# Fitting a minibinder to the helices and strand edge of a DUF3291 protein

A binding site that combines a strand edge with exposed helices poses several chemical problems at once. The strand offers backbone hydrogen bonds that demand precise alignment, while the helices present aromatic and aliphatic side chains beside lysines and an arginine. A binder has to cover the nonpolar surface without stranding those polar groups.

The target is a DUF3291 domain-containing protein from Bacteroidota, or possibly one domain of it: MLIVATELHVRNFWKFIPFVKYSTRSTKQAKQAEGCLHVWVGNKGWRIGYTLTAWKDKASMQHYRNTGPHKVAMQQIANLSKQYKTLVWEAEQLPDWKEAKAKLDEIAFKQLK

The starting design is a 94-residue minibinder: DDDDELFVSAEDFILNAIMTAFQFASKLAKRAGAKVTLTRKYTLNGNTYKITARATGKGGDKAEKTFTTIVDSFKKTFADDDEILDLLKKLLKN

Here is the predicted structure of the unmutated complex.
Amino acid sequence: MLIVATELHVRNFWKFIPFVKYSTRSTKQAKQAEGCLHVWVGNKGWRIGYTLTAWKDKASMQHYRNTGPHKVAMQQIANLSKQYKTLVWEAEQLPDWKEAKAKLDEIAFKQLK
Amino acid sequence: DDDDELFVSAEDFILNAIMTAFQFASKLAKRAGAKVTLTRKYTLNGNTYKITARATGKGGDKAEKTFTTIVDSFKKTFADDDEILDLLKKLLKN
């Protein structure tokens, strides 16, 4: 299965509320998407948002990523966040969050203007 | 360590997001000298939803206005989602 983990740092407190909207809509889209196996969303306070998704294949994940509410969310990502990072990897089973977070901690953030 | 929270359901995530916002506003109010009470009652199948925030003392009126602004901001942000608005009404019912 294909695993996608994202960590996003929200720009300021009042951006947290619209961030919750876009994250919720992306989560609902993923749960209904062809080939989506699992969806987890979360946060650390208002400053950091997390997503963990699992997909049967890359094509299913790319279709989700490039359409609907998730596409809209990516168009807003610079308005909502100051930095984010995404990691994609193959796994035989769904990782727990501690494992996914450890992998995320090894990569650099993309800074947003 | 003390702050990572992950959710399978969108409803639990939204509940947590509201509490996160209230906890931040509460922290600011307490720094200003207010006494803040946050209440969370949450029962999914038993149908008991309630989140309240009250503040008294120095800065309490400002804190109460901020709690109201947070509620209004969530309702406005989700204004075009009847399912989520219904959830917000259940969570914020007195």
């Amino acid at each position: 299965m294909l695993i996608v983990a994202t960590e996003l740092h929200v720009r300021n407190f009042w951006k947290f509320i619209p961030f919750v909207k876009y994250s919720t809509r992306s989560t609902k889209q993923a749960k209904q998407a062809e080939g989506c196996l699992h969806v987890w969303v979360g946060n650390k306070g208002w400053r950091i948002g997390y997503t963990l998704t699992a997909w049967k294949d890359k094509a299913s994940m790319q279709h989700y990523r490039n359409t609907g509410p998730h596409k809209v969310a990516m168009q807003q990502i610079a308005n909502l966040s100051k930095q984010y990072k995404t990691l994609v990897w193959e796994a035989e089973q769904l990782p727990d969050w501690k494992e996914a977070k450890a992998k995320l901690d090894e990569i650099a953030f993309k800074q947003l203007k | 360590d003390d702050d990572d929270e992950l959710f399978v359901s969108a409803e639990d995530f939204i509940l947590n997001a509201i509490m996160t916002a209230f906890q931040f506003a509460s922290k600011l109010a307490k720094r200003a000298g207010a006494k803040v009470t946050l209440t969370r009652k949450y029962t999914l199948n038993g149908n008991t939803y309630k989140i309240t925030a009250r503040a008294t003392g120095k800065g309490g009126d400002k804190a109460e206005k901020t709690f109201t602004t947070i509620v209004d901001s969530f309702k406005k942000t989700f204004a075009d989602d009847d399912e989520i608005l219904d959830l917000l009404k259940k969570l914020l019912k007195n």

All structures and effects described here are computed, and none rests on a binding measurement. Each step mutates the best design so far and is compared with it.

## Step 1: L6N+F24M+D81I

Binder L6 rests on target W97, binder F24 lies against target F13 and W46, and binder D81 forms a salt bridge with target K28. Predicted binding is weaker after the three mutations, so the starting design stays.

M24 keeps both aromatic partners, but N6 leaves target W97 and I81 cannot form a salt bridge. The backbone hydrogen bond to target N43 also shifts from binder position 5 to 6, suggesting a disturbed strand pairing.

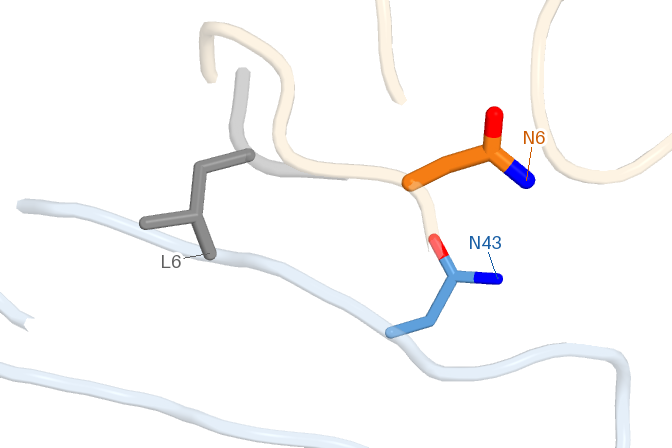
L6N near target N43, with the old side chain in gray, the new one in orange and the target in blue, as in all close-ups. The close-ups each come from a single predicted structure, whose polar contacts are dashed; the text counts only contacts that most of the models share.

## Step 2: F13Y+A17L+F74K

Binder F13 sits among target V20, S23, V41, G42 and N43. Binder A17 touches target F16 and V20, and binder F74 meets target I17. The variant is a far poorer predicted binder and is discarded.

Its placement is too uncertain for contacts to be read. An added hydroxyl, extra bulk and a new charge could each disrupt this largely nonpolar core.

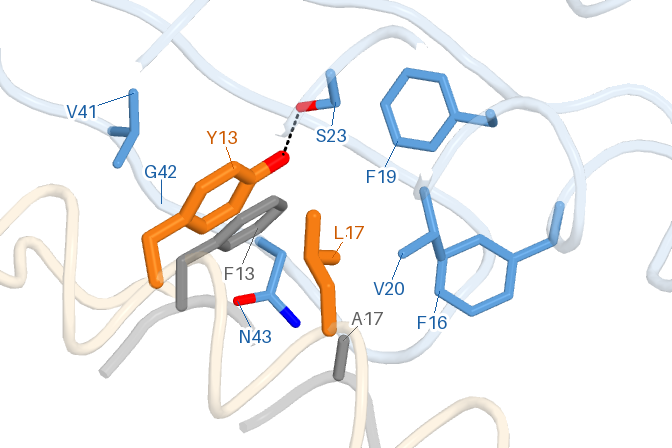
F13Y and A17L with target F16, V20, S23 and V41 among the surrounding residues.

## Step 3: F13L+N16S

Binder F13 bridges the target's helix and strand, while binder N16 hydrogen-bonds to target N43. Predicted binding is essentially unchanged, and neither mutation is kept.

L13 touches target T27 and V41, and S16 only grazes target N43. Apparently neither the ring nor the amide's hydrogen bond is indispensable.

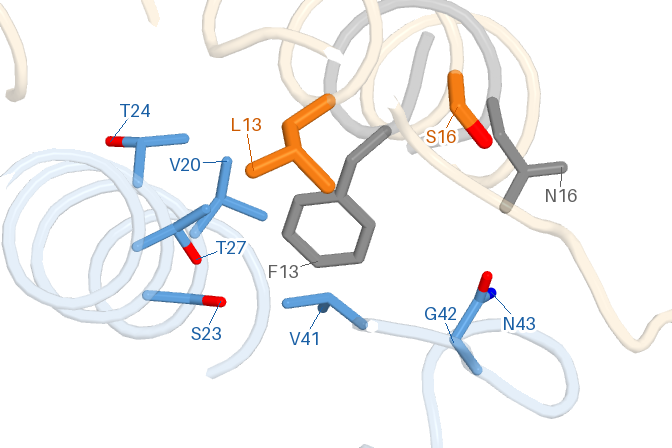
F13L and N16S near target V20, T27, V41 and N43.

## Step 4: E5L+F78M

Binder E5 pairs through its backbone with target N43, and binder F78 covers target V20, K21 and T24. The pair makes no appreciable predicted difference and is set aside.

L5 lies against target G42 and W97, while M78 retains target V20 and K21. Methionine seems to preserve enough of the ring's nonpolar cover.

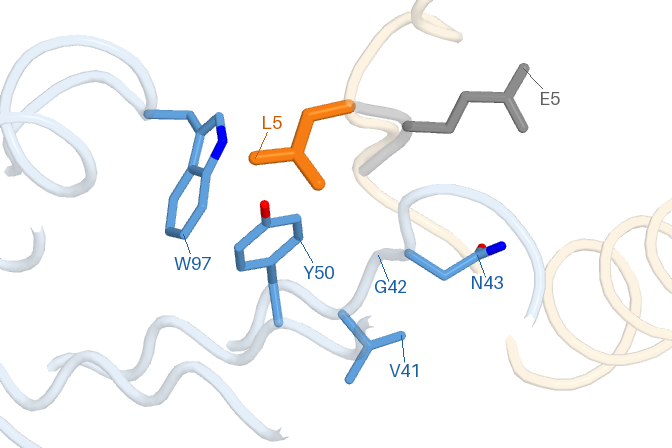
E5L beside target G42, N43 and W97.

## Step 5: E5L+A17I

E5L returns at the strand pairing, joined by a mutation of binder A17, whose methyl group faces target F16 and V20. This combination is expected to hurt greatly and is dropped.

I17 keeps the same partners, but L5 makes only glancing contact with the target strand. Since E5L is tolerated in step 4, suspicion falls on the branched isoleucine, which may wedge the helices apart.

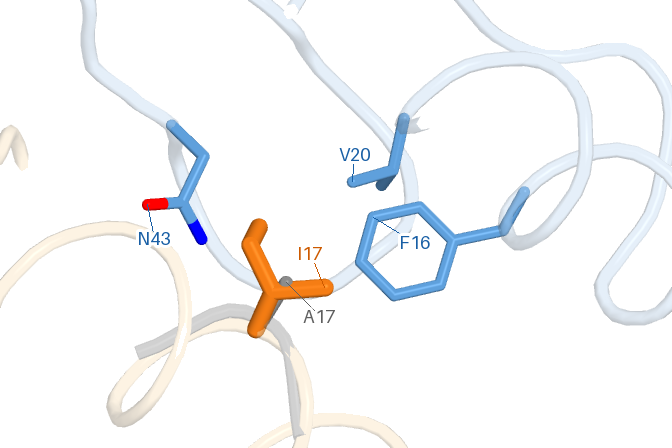
A17I with target F16, V20 and N43.

## Step 6: F24W+T77N

Binder F24 contacts target F13 and W46, and binder T77 touches target I17 and K21. Predicted binding is stronger, and this becomes the best design so far.

W24 adds target W14 to its aromatic neighbors. N77 reaches target P18 and accepts a hydrogen bond from target K21. A broader ring suits the aromatic cluster and an amide suits the lysine, so either may contribute.

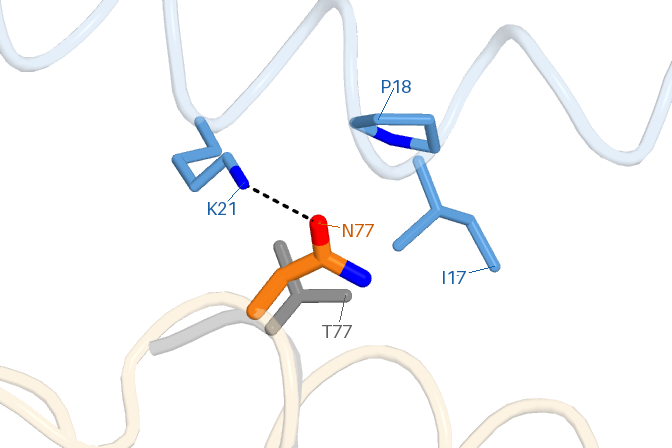
T77N beside target I17, P18 and K21.

## Step 7: D4E+F74Y

Binder D4 lies against target Y50 and W97, hydrogen-bonding to the latter, and binder F74 touches target I17. The result is a comparable predicted binder and is not adopted.

E4 hydrogen-bonds to both aromatic residues and reaches target K44, while Y74 touches target I17 and V20. These conservative changes seem mostly to preserve the existing chemistry.

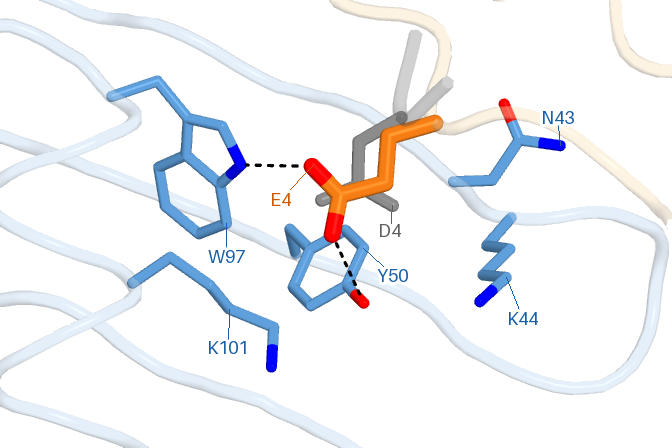
D4E near target K44, Y50 and W97.

## Step 8: L6M+V8E+A17S

Binder L6 touches target W97, the backbone of binder V8 hydrogen-bonds to target K31, and binder A17 faces target F16 and V20. Together the mutations are expected to help, and all three join W24 and N77 in the best design so far.

M6 spreads across target W40, V41, G42, Y50 and W97. E8 keeps the backbone bond and adds target W40, while the small S17 retains alanine's partners. The flexible methionine plausibly fits the strand surface better, although its effect is not isolated.

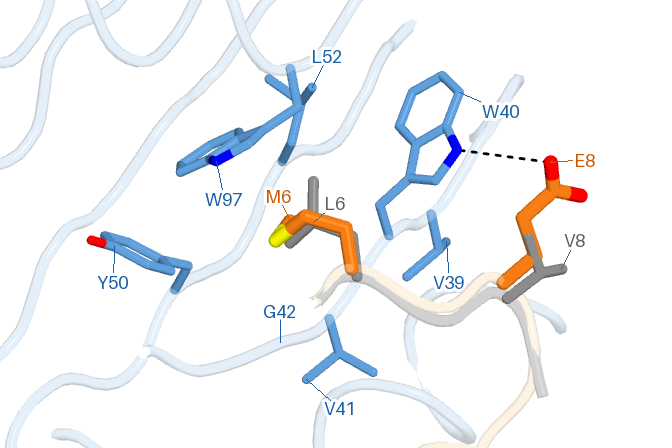
L6M and V8E with target W40, V41, G42, Y50 and W97.

## Step 9: D2E+A21M+T69D

Binder D2 lies against target K44 and G45, binder A21 against target F13, and binder T69 against target W14. Predicted binding holds level, so the design stays as it was.

E2 draws away from its partners, and D69 still meets target W14. M21 gains target F16 and I17, but binder T20 loses target F16, so the additions may be offset.

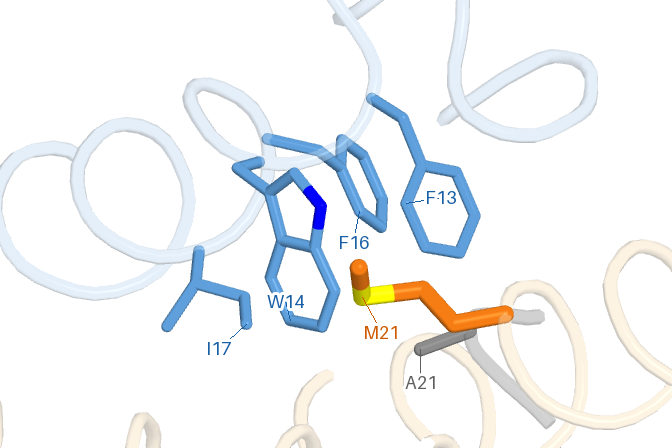
A21M among target F13, W14, F16 and I17.

## Step 10: D2E+D3E

Binder D2 touches target K44 and G45, while binder D3 only skirts target N43 and K44. Lengthening both has a neutral predicted effect, and neither is retained.

E2 still meets target K44, and E3 remains peripheral. Side-chain length probably matters little at this end of the binder.

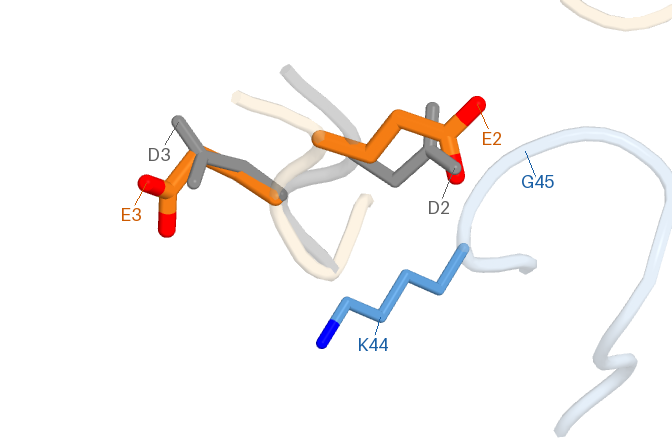
D2E and D3E near target K44 and G45.

## Step 11: E8D+I70A

Binder E8 contacts target K31 and W40, and binder I70 sits against target F13 and W14. Predicted binding is much weaker, and the variant is discarded.

The model gives no reliable arrangement of the two proteins. Position 8 accepts both valine and glutamate, so lost nonpolar bulk at position 70 is a plausible cause, but aspartate cannot be excluded.

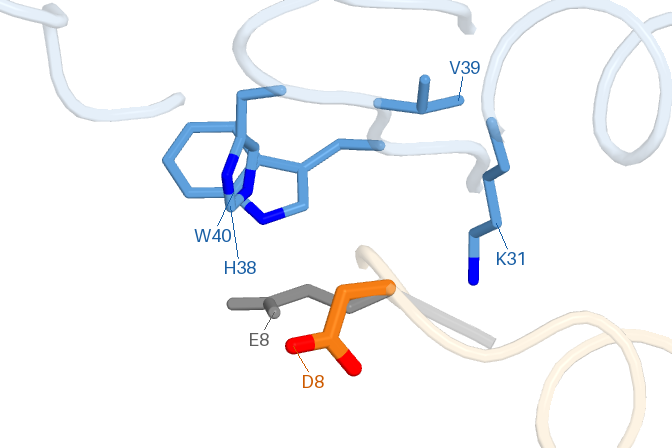
E8D near target K31, H38, V39 and W40.

## Step 12: N77D+F78Q

Binder N77 touches target I17 and P18 and hydrogen-bonds to target K21, while binder F78 covers target V20, K21 and T24. The changes are expected to hurt and are not kept.

D77 contacts only target K21, and Q78 scarcely reaches the helix. Greater polarity probably leaves its nonpolar face poorly covered.

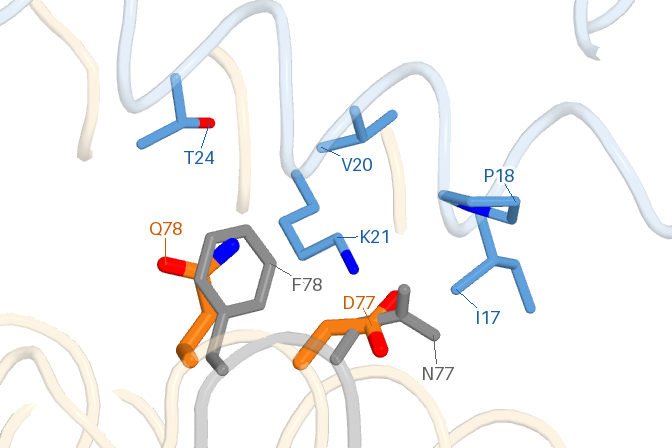
N77D and F78Q alongside target I17, P18, V20, K21 and T24.

## Step 13: A21M+D61K

Binder A21 touches target F13, whereas binder D61 has no lasting target contact. The variant is an equivalent predicted binder and is left aside.

K61 stays clear of the interface. M21 reaches target F13, W14, F16 and I17, but binder T20 and W24 each lose an aromatic partner, suggesting that methionine mainly redistributes the packing.

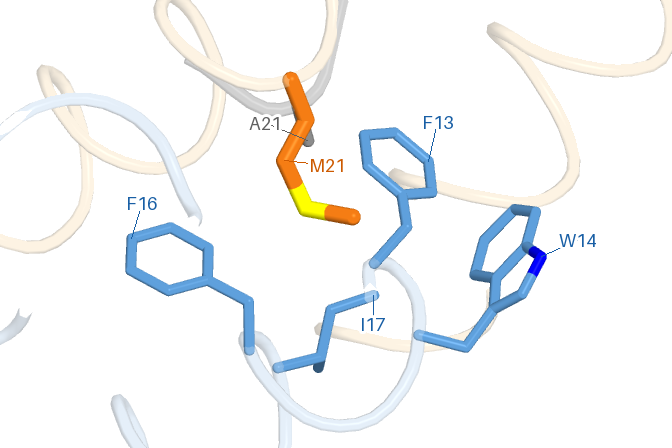
A21M with target F13, W14, F16 and I17.

## Step 14: D4A+E5F+F78R

Binder D4 hydrogen-bonds to target Y50 and W97, binder E5 pairs with target N43, and binder F78 covers target V20, K21 and T24. This is a poorer predicted binder, so the best design so far stands.

F5 preserves the backbone pairing, but A4 cannot make the side-chain hydrogen bonds. R78 brings positive charge close to target R25 and K28, and the likely repulsion may compound the loss of nonpolar contact.

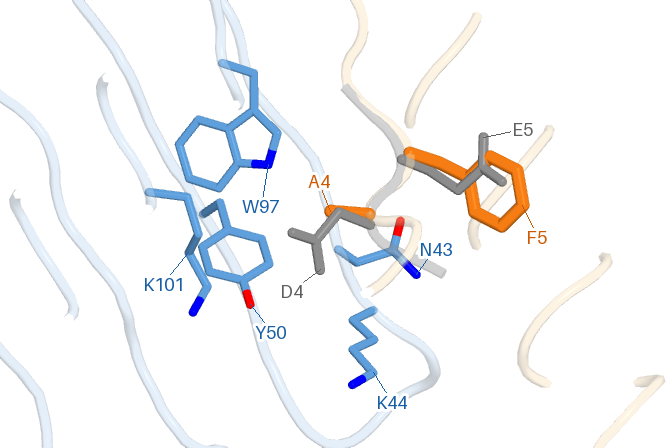
D4A and E5F near target N43, Y50 and W97.

## Step 15: E5K+A21M

Binder E5 holds target N43 through its backbone, and binder A21 meets target F13. Predicted binding shows no real change, and neither mutation goes forward.

K5 keeps the pairing despite its reversed charge, as befits a backbone interaction. M21 again widens its contacts while binder T20 loses target F16.

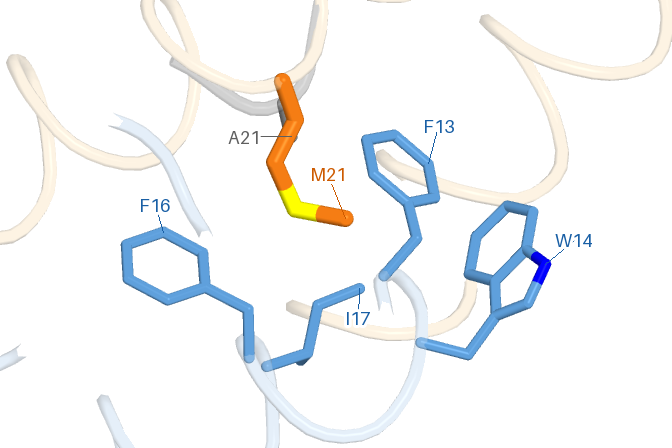
A21M facing target F13, W14, F16 and I17.

## Step 16: D4E+A21M+I84D

Binder D4 bonds to target Y50 and W97, binder A21 touches target F13, and binder I84 leans on target K28. The set is expected neither to help nor to hurt and is not adopted.

E4 keeps both hydrogen bonds, M21 spreads as before, and D84 forms salt bridges with target R25 and K28. These ion pairs may gain little over hydration, and binder N77 loses its hydrogen bond to target K21.

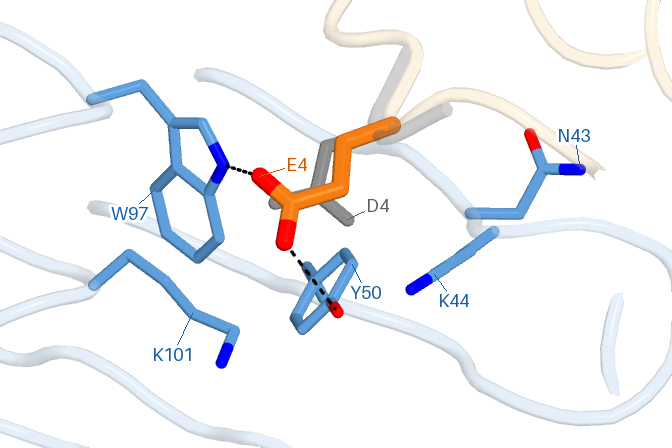
D4E with target K44, Y50, W97 and K101.

## Step 17: E5K+I84D

Binder E5 pairs with target N43, and binder I84 rests against target K28. Predicted binding is about the same, leaving the design unaltered.

K5 maintains the backbone bond and D84 forms a salt bridge with target K28. Binder N77 again loses its hydrogen bond, perhaps cancelling any gain.

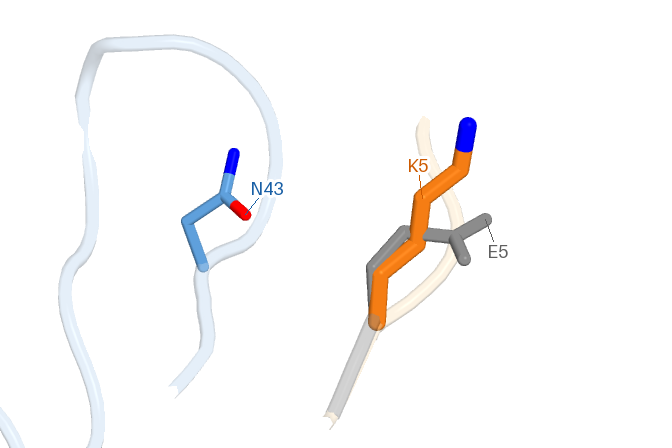
E5K beside target N43.

## Step 18: E5Y+W24Y

Binder E5 pairs with target N43, while binder W24 contacts target F13, W14 and W46. The mutations give a similar predicted binder and are not carried forward.

Y5 preserves the pairing. Y24 keeps target F13 and W46 but loses W14, which suggests that this last contact is not essential.

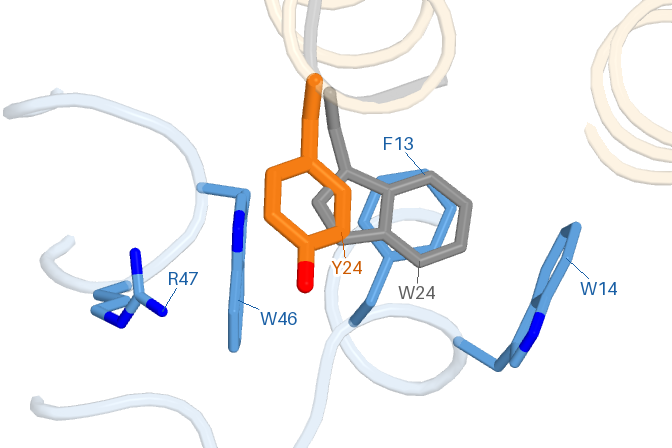
W24Y near target F13, W14, W46 and R47.

## What this target wants from a binder

The best design overall comes from step 8 and carries L6M+V8E+A17S+F24W+T77N. It is a better predicted binder than the start, with a confidently modelled interface.

Its sequence is: DDDDEMFESAEDFILNSIMTAFQWASKLAKRAGAKVTLTRKYTLNGNTYKITARATGKGGDKAEKTFTTIVDSFKKNFADDDEILDLLKKLLKN

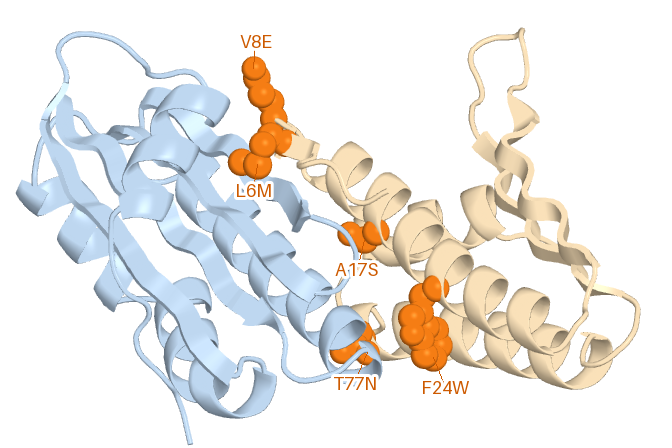
The final complex, with the target in pale blue, the binder in pale orange and the mutated side chains as orange spheres.

Along the strand, the predictions favor backbone pairing of binder positions 5 and 7 with target N43 and V41. Position 5 accepts varied side chains. Position 6 suits a flexible nonpolar residue, with methionine reaching from target W40 to W97, and position 4 suits a carboxylate near target Y50 and W97. Glutamate fits at position 8.

Against the helices, they favor phenylalanine or leucine at binder position 13, alanine or serine at 17, an aromatic ring at 24 and nonpolar bulk at 70 and 78. An aromatic residue at 74 covers target I17, asparagine at 77 complements target K21, and acidic residues at 80, 81 and 83 face target R25 and K28.

The changes to avoid, all inferred from combined mutations, are bulk at binder position 17, truncation at 70, polar or positive side chains at 78, and loss of nonpolar character at 6 or 74. Enlarging position 21 or adding a salt bridge at 84 brings new contacts but no evident predicted benefit.